Mutating a minibinder against a Uma2 family endonuclease

The target was a Uma2 family endonuclease from Pseudomonadota, possibly a single domain of the protein.

Target sequence: MEWSEVVDNPMFANLPFKIELTRFGKVLMSPASNEHGYIQSRLVTQFGKKENGIVITECSIQTAEGVKVADVAWLSDDFVKQHGFTTPYPKAPELCVEIMPPSNSMVEMNEKIQLYLATGAVEVWVVHGLDKIECHSKSGIIEQSNIFPNL

Starting 93-residue binder: DEDEFQELLEKVADLVTDFVDEFKDENPDVELVFTYDPDDNSFILYFSDDDDGDDSLTIIIPLDPDDSEDELLAVIQFVENFQEYIDAELRNV

Co-folded model of the target and the binder:
Amino acid sequence: MEWSEVVDNPMFANLPFKIELTRFGKVLMSPASNEHGYIQSRLVTQFGKKENGIVITECSIQTAEGVKVADVAWLSDDFVKQHGFTTPYPKAPELCVEIMPPSNSMVEMNEKIQLYLATGAVEVWVVHGLDKIECHSKSGIIEQSNIFPNL
Amino acid sequence: DEDEFQELLEKVADLVTDFVDEFKDENPDVELVFTYDPDDNSFILYFSDDDDGDDSLTIIIPLDPDDSEDELLAVIQFVENFQEYIDAELRNV
Repeated sequence: MEWSEVVDNPMFANLPFKIELTRFGKVLMSPASNEHGYIQSRLVTQFGKKENGIVITECSIQTAEGVKVADVAWLSDDFVKQHGFTTPYPKAPELCVEIMPPSNSMVEMNEKIQLYLATGAVEVWVVHGLDKIECHSKSGIIEQSNIFPNL
Repeated sequence: DEDEFQELLEKVADLVTDFVDEFKDENPDVELVFTYDPDDNSFILYFSDDDDGDDSLTIIIPLDPDDSEDELLAVIQFVENFQEYIDAELRNV
């Protein structure tokens, strides 16, 4: 299944799932909790304060392992000038955020982090909770974000 | 809370099984698998209307046991959405 077949498909309409594709076109339908939505909205509020870019929720990105959807993404003005609102994006935005549900494996999350970085992300955040954010870069985990240094 | 999840899971799995059985009786030439996999705590759907399986559809619905009652109800809603989609696709073939 291609991403264009997913986006407008009534099979997925009005469901509380995040939809992703594997590189083989298999559909992954992951549930989304109210806590996930709350964390997402809090991050959107903080990212929206930065004037030289935009924030997108549920940002679809074509990777080597299929279409992945970042829970929150921050995009520079230059990124938006180059890519517009292409769906899915052919490159990862500068900042991609994944909100970690309590029951997920860190092995699968680490693979996703590396996919975003390989696809062009500068930072990938893994958010375990309101006060537990890991910032990943190509250099590994960093203690302070270069994009949002005061978060 | 785990007892309530298991009870609802069994009801949803039974509904899914009944749907698959009825679908196969009405559509013997297509392949549909839709089942709960306890090893991965996931519902898995495979559908193909082609003998070769070249145009197959695979959907994986992982469940979170901490938030699962709403997820199981969402699986029921997905069954309804899928049934409407498949009825339209089979009629247009």

The site comprised a target strand from Lys26 to Pro31, a largely hydrophobic patch running from Met11 to Phe17, and a loop around Ser103. The binder's third strand paired with the target strand, and its second helix covered the patch. Nothing was measured in a lab: all structures and outcomes were computed.

Trial 1. Ile60→Met + Val75→Tyr. Binder Ile60, in the third strand, made backbone hydrogen bonds to target Val27 and Met29 and lay against Leu28; helical Val75 grazed target Phe17. The model suggested that the pair greatly hindered recognition of the target. No reliable complex emerged. Methionine favors strands less than isoleucine does, and tyrosine needs more room than valine, so either could have been responsible.

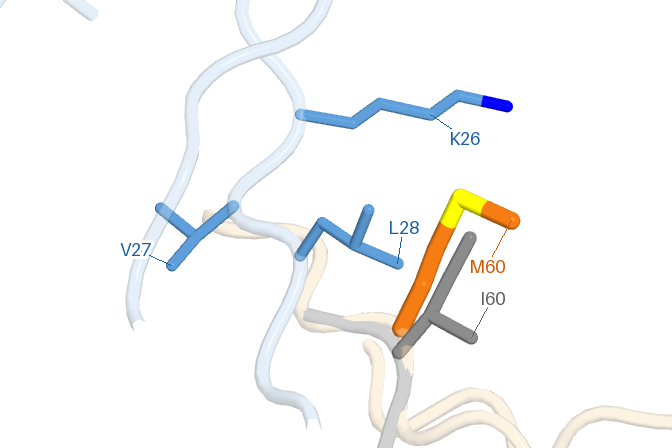
Ile60→Met near target Lys26, Val27 and Leu28, with the old side chain gray, the new one orange and target residues blue. Throughout, dashed lines are the polar contacts of just the one model drawn; the text goes by what most predictions agree on, which may be fewer bonds.

Trial 2. Ile59→Met + Ile60→Leu + Phe82→Met. Beside Ile60, binder Ile59 touched target Phe12, Val27 and Met29, while helical Phe82 touched target Met11. The variant was expected to bind far worse than the starting design, and could not be placed with confidence. All three replacements were hydrophobic, suggesting that shape mattered too.

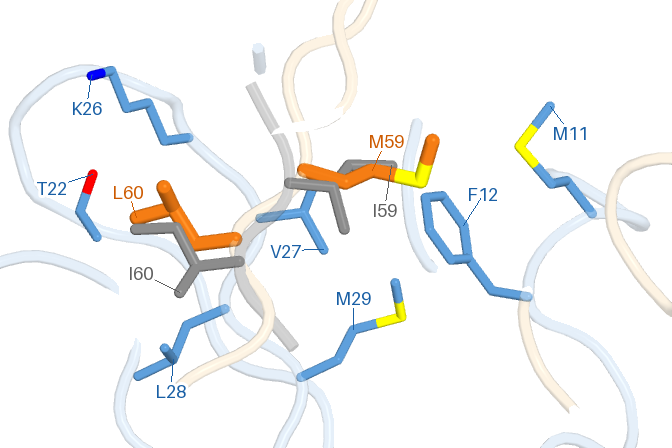
Ile59→Met + Ile60→Leu, with target Phe12, Val27, Leu28 and Met29.

Trial 3. Ala74→Asp + Phe78→Gln. In the second helix, Ala74 faced target Pro16 and Phe17, and Phe78 rested on target Met11, Leu15 and Met29. These mutations were predicted to leave a much poorer binder. There was no dependable structure to inspect, but burying polar groups against this greasy patch was plausibly costly.

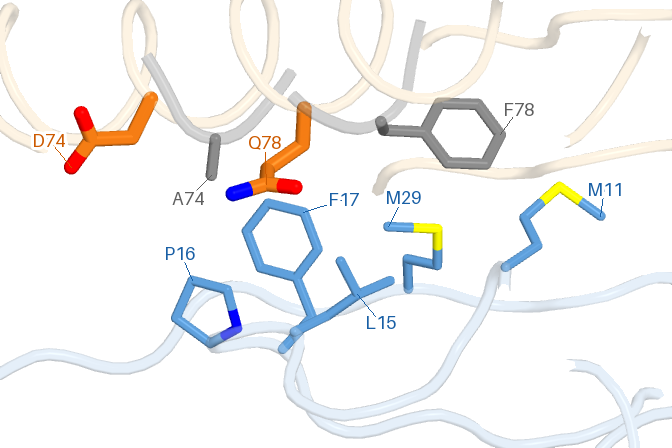
Ala74→Asp + Phe78→Gln, with target Met11, Leu15, Pro16, Phe17 and Met29.

Trial 4. Asp51→Lys + Ser56→Asn + Asp66→Phe. Of these binder loop residues, only Asp66 reached the target, brushing Pro102. Predicted affinity was about the same, and the starting design was kept. Phe66 still only brushed Pro102 and the other two made no lasting contact, so all three probably lay too far out to matter.

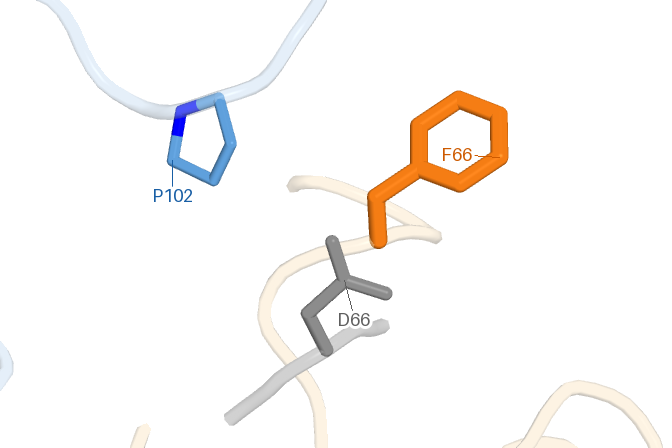
Asp66→Phe beside target Pro102.

Trial 5. Glu71→Arg + Gln77→Leu + Phe78→Leu. Along the helix, Glu71 touched target Pro31, Gln77 touched target Leu15 and hydrogen-bonded to the Asn14 backbone, and Phe78 covered the patch. The modelled interaction was greatly weakened. No trustworthy pose remained. Leucine may have underfilled the space of the Phe78 ring, though the charge reversal or the loss of Gln77's polar group could also have contributed.

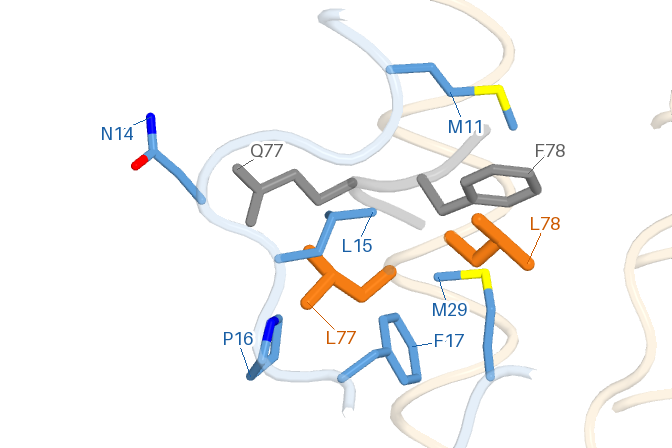
Gln77→Leu + Phe78→Leu, with target Met11, Asn14, Leu15 and Met29.

Trial 6. Thr58→Ser + Asp66→Asn. Binder Thr58 lay against target Lys26 and made a backbone hydrogen bond to Val27; Asp66 skimmed target Pro102. The prediction marked this as probably a neutral change, and it was not retained. Ser58 kept both contacts and Asn66 stayed peripheral, so threonine's methyl group appeared dispensable.

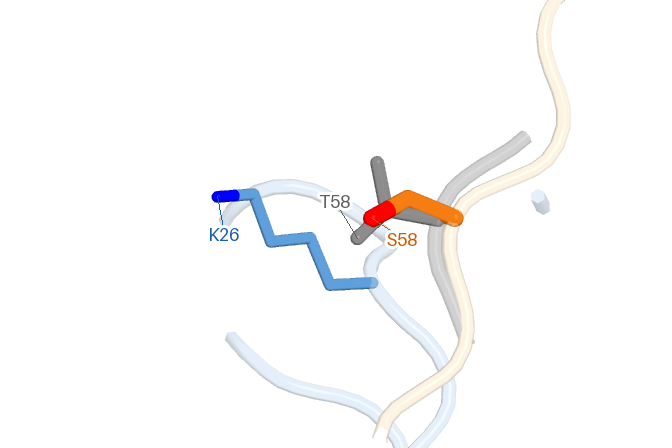
Thr58→Ser beside target Lys26.

Trial 7. Ile60→Ala + Glu71→Arg. Binder Ile60 paired with the target strand, and Glu71 touched target Pro31. The model suggested that recognition was severely hindered, and gave no credible complex. Alanine would offer target Leu28 little to lean on, but Arg71, shared with trial 5, was equally suspect.

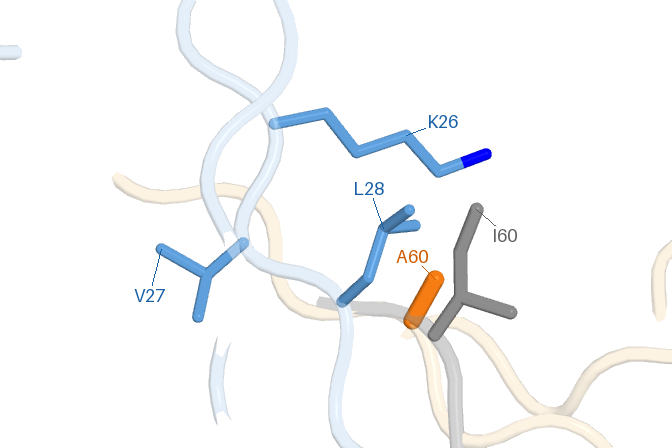
Ile60→Ala, with target Lys26, Val27 and Leu28.

Trial 8. Leu57→Phe + Pro62→Leu. At opposite ends of the third strand, Leu57 touched target Met1 and Met11, and Pro62 touched target Leu28 and Ser30. The target was predicted to be bound far better, and this became the best design so far. Phe57 kept both methionine contacts, while Leu62 lay on Leu28 and added a backbone hydrogen bond to target Met29. Binder Ile59 gained target Met11 and Phe78 gained target Phe12, although Gln77 lost its hydrogen bond. Proline has no backbone NH, so replacing it probably extended the strand pairing, and an aromatic ring suits methionine neighbors. Neither mutation was tested alone.

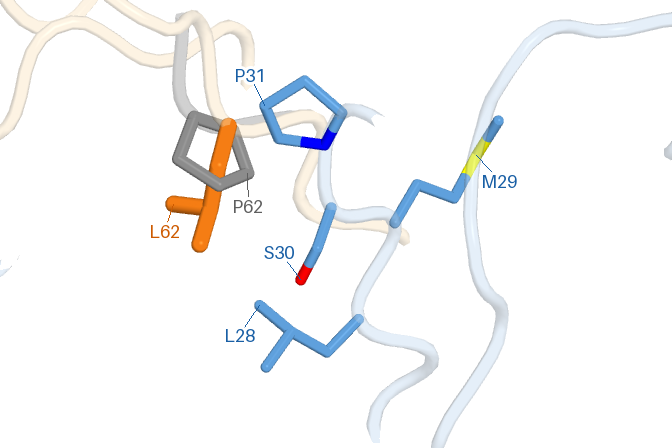
Pro62→Leu, with target Leu28, Met29, Ser30 and Pro31.

Trial 9. Ile60→Val + Asp64→Tyr + Ala74→Asp. Ile60 paired with the target strand, loop residue Asp64 hydrogen-bonded to target Ser103, and Ala74 faced target Pro16 and Phe17. Against the trial 8 design, the result was predicted to be a poorer binder. Val60, β-branched like isoleucine, kept its contacts, and Tyr64 reached target Ser30, Pro101 and Asn104. Asp74 lost Phe17, as did binder Ile61, although Val75 and Phe78 picked it up. A charge beside the hydrophobic patch may have forced this rearrangement.

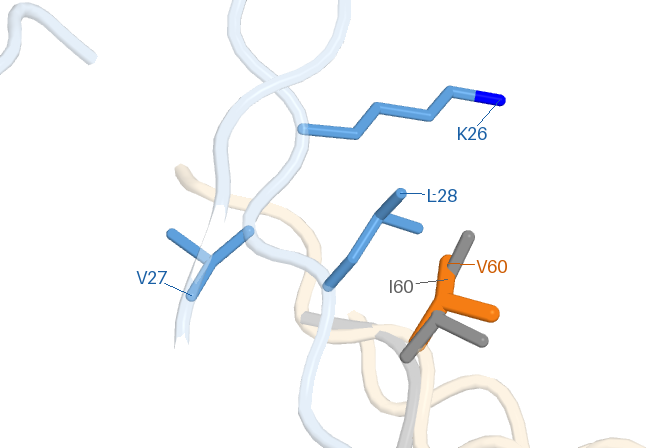
Ile60→Val, with target Lys26, Val27 and Leu28.

Trial 10. Ile44→Glu + Pro65→Lys. Ile44, in the binder's second strand, had no stable target contact, and loop residue Pro65 touched target Ser103. Computed affinity was essentially that of the trial 8 design, which was kept. Neither new side chain engaged the target, suggesting that Pro65's contact was worth little.

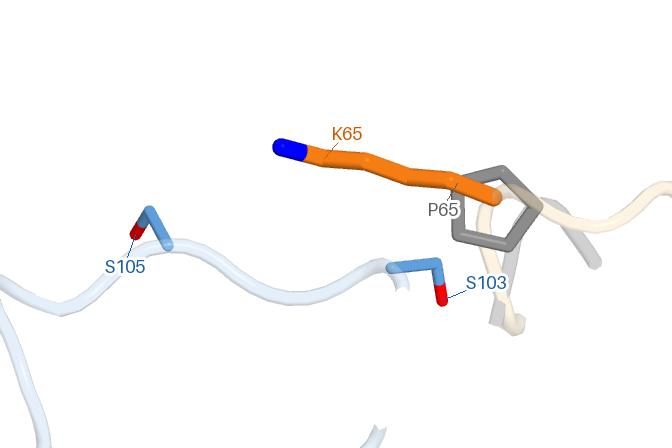
Pro65→Lys near target Ser103 and Ser105.

Trial 11. Asp64→Leu + Glu71→Thr. Binder Asp64 hydrogen-bonded to target Ser103, and Glu71 touched target Pro31. In this variant the predicted interaction was much weaker. Thr71 still met Pro31, but Leu64 found no partner. The binder shifted, pulling Phe57 off target Met1 and Met11 and moving the Val27 backbone bond to binder Ile59. Giving up the Ser103 bond with nothing in return may have let the strand slip.

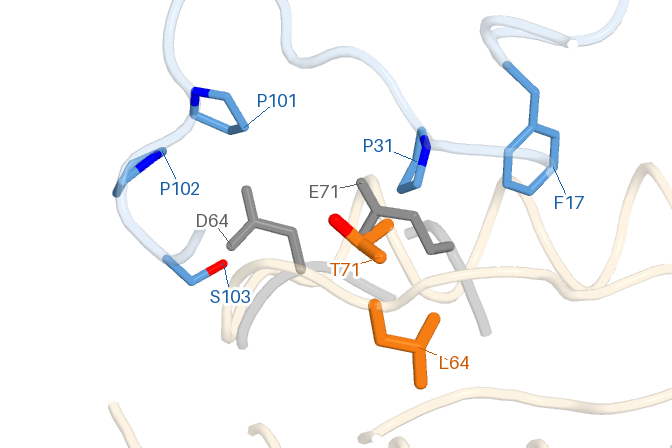
Asp64→Leu + Glu71→Thr, with target Pro31, Pro101, Pro102 and Ser103.

Trial 12. Ile44→Glu + Asp64→Tyr + Val93→Gln. Binder Ile44 and the terminal Val93 had no regular contact with the target, while Asp64 bonded to target Ser103. The prediction marked this as probably a better binder, and it became the best design so far, with all three mutations joining those of trial 8. Glu44 formed a salt bridge with target Lys26, Tyr64 settled against target Pro31, Pro101 and Pro102, and Gln93 stayed clear. Binder Asp40 also came near the like-charged target Glu108. Aromatic rings stack well on prolines, which may explain part of the gain. However, Tyr64 had not rescued trial 9 and Glu44 had made no bridge in trial 10, so both seemed to depend on context.

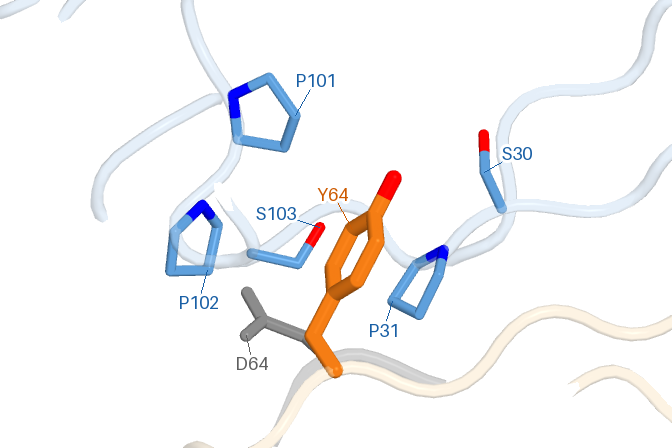
Asp64→Tyr, with target Pro31, Pro101, Pro102 and Ser103.

Trial 13. Phe57→Val + Tyr64→His. Binder Phe57 touched target Met1 and Met11, and Tyr64 lay on the three target prolines. The model suggested that the pair strongly hindered recognition relative to the trial 12 design. Val57 kept only Met1, and binder Ile59 also lost Met11. His64 left the prolines and hydrogen-bonded to target Ser103. That bond apparently could not offset the packing lost at both ends of the strand.

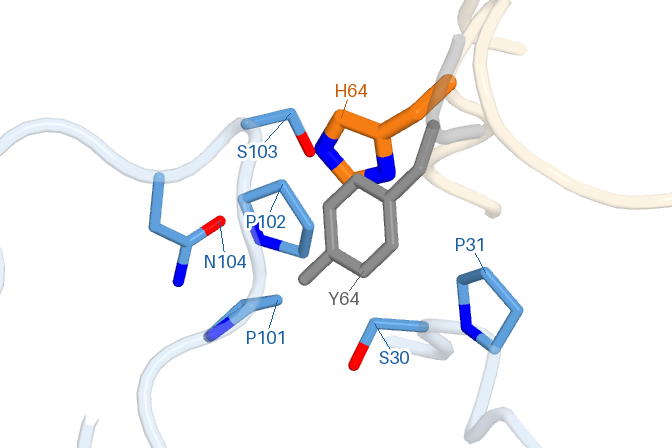
Tyr64→His, with target Pro31, Pro101, Pro102 and Ser103.

Trial 14. Thr58→Tyr + Ile60→Tyr. Both binder residues touched target Lys26 and bonded to the Val27 backbone; Ile60 also engaged target Leu28 and Met29. Binding was expected to be far worse than with the best design so far. Tyr58 lost contact with the target, and Tyr60 kept only Lys26 and Val27. Two bulky rings on the same face of the strand probably disrupted its pairing.

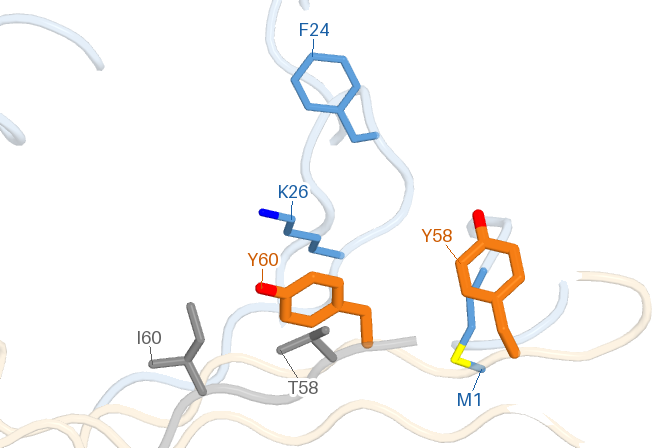
Thr58→Tyr + Ile60→Tyr, with target Met1, Phe24 and Lys26 and the old binder superimposed on the new pose.

Trial 15. Ile60→Trp + Tyr64→Trp + Phe78→Gly. Ile60 lay along the target strand, Tyr64 on the target prolines, and Phe78 on target Met11, Phe12, Leu15 and Met29. The mutations were predicted to leave a far poorer binder, with no reliable placement. Glycine would empty the center of the patch and loosen the helix, and either tryptophan may have been too large.

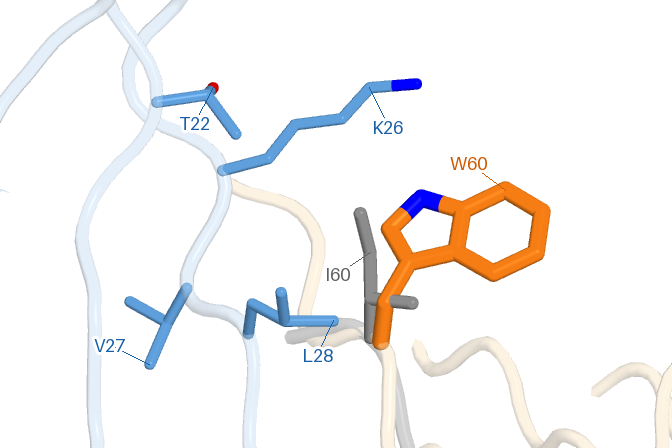
Ile60→Trp, with target Thr22, Lys26, Val27 and Leu28.

Trial 16. Ile60→Leu + Phe78→Tyr. Binder Ile60 rested on target Lys26 and Leu28, and Phe78 sat in the hydrophobic patch. Predicted affinity was much lower than that of the best design so far. No convincing complex formed, despite the conservative substitutions. Losing β-branching at position 60 or burying a hydroxyl at 78 may have been enough.

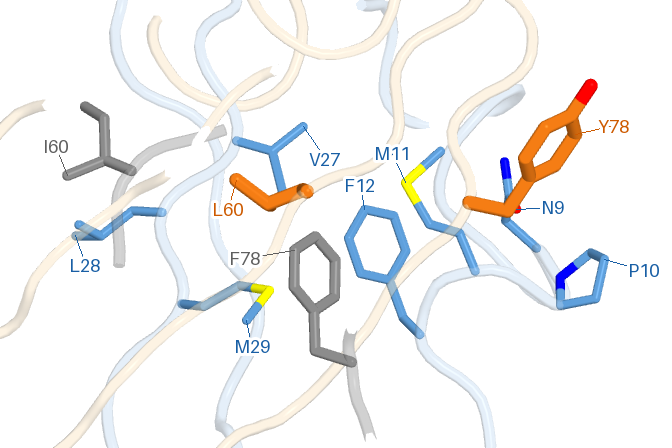
Ile60→Leu + Phe78→Tyr superimposed on the earlier pose, with target Met11, Phe12, Val27, Leu28 and Met29.

Trial 17. Leu62→Val + Ala74→Ile. Binder Leu62 touched target Leu28 and Ser30 and bonded to the Met29 backbone; Ala74 faced target Pro16 and Phe17. The computed interaction was sharply weakened, and the pose became uncertain. Valine retains a backbone NH, so the cause more likely lay in its shorter reach or in crowding by Ile74.

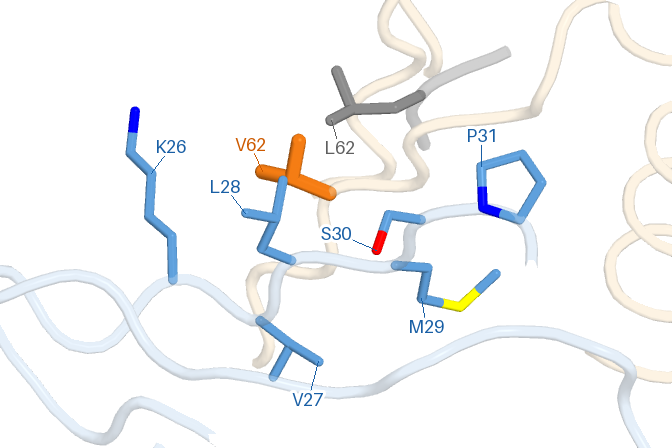
Leu62→Val superimposed on the earlier pose, with target Leu28, Met29, Ser30 and Pro31.

The best design overall came from trial 12 and carried Ile44→Glu + Leu57→Phe + Pro62→Leu + Asp64→Tyr + Val93→Gln. It had a confidently modelled interface and was predicted to bind far better than the starting design.

Final sequence: DEDEFQELLEKVADLVTDFVDEFKDENPDVELVFTYDPDDNSFELYFSDDDDGDDSFTIIILLYPDDSEDELLAVIQFVENFQEYIDAELRNQ

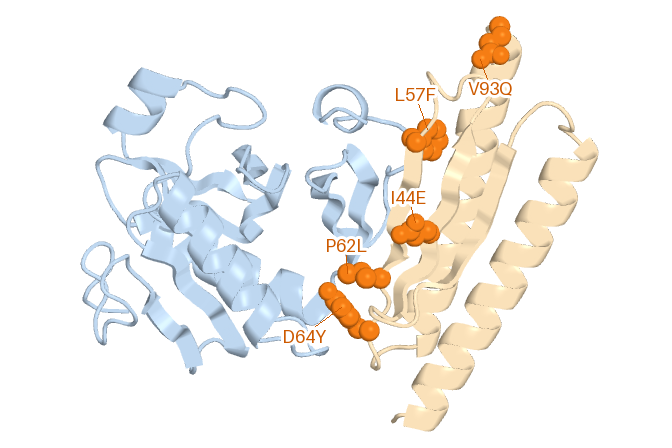
The final complex, with the target pale blue, the binder pale orange and the side chains that differ from the start as orange spheres.

Mutations always came in groups, so preferences at single positions remained inferences. The predictions favored a binder strand paired with target Val27 and Met29, with a small residue at 58, isoleucines at 59 and 60, and leucine rather than proline at 62. They favored aromatic rings at either end, Phe57 on target Met1 and Met11 and Tyr64 on the target prolines, with Glu44 able to reach target Lys26. On the helix, they favored a small Ala74 and an unsubstituted Phe78 ring over the hydrophobic patch. Binder positions 51, 56, 65 and 66 appeared tolerant. Every variant that altered Ile60, Glu71, Ala74 or Phe78 fared worse, and the predictions argued against bulky rings in the middle of the strand and polar groups facing the patch.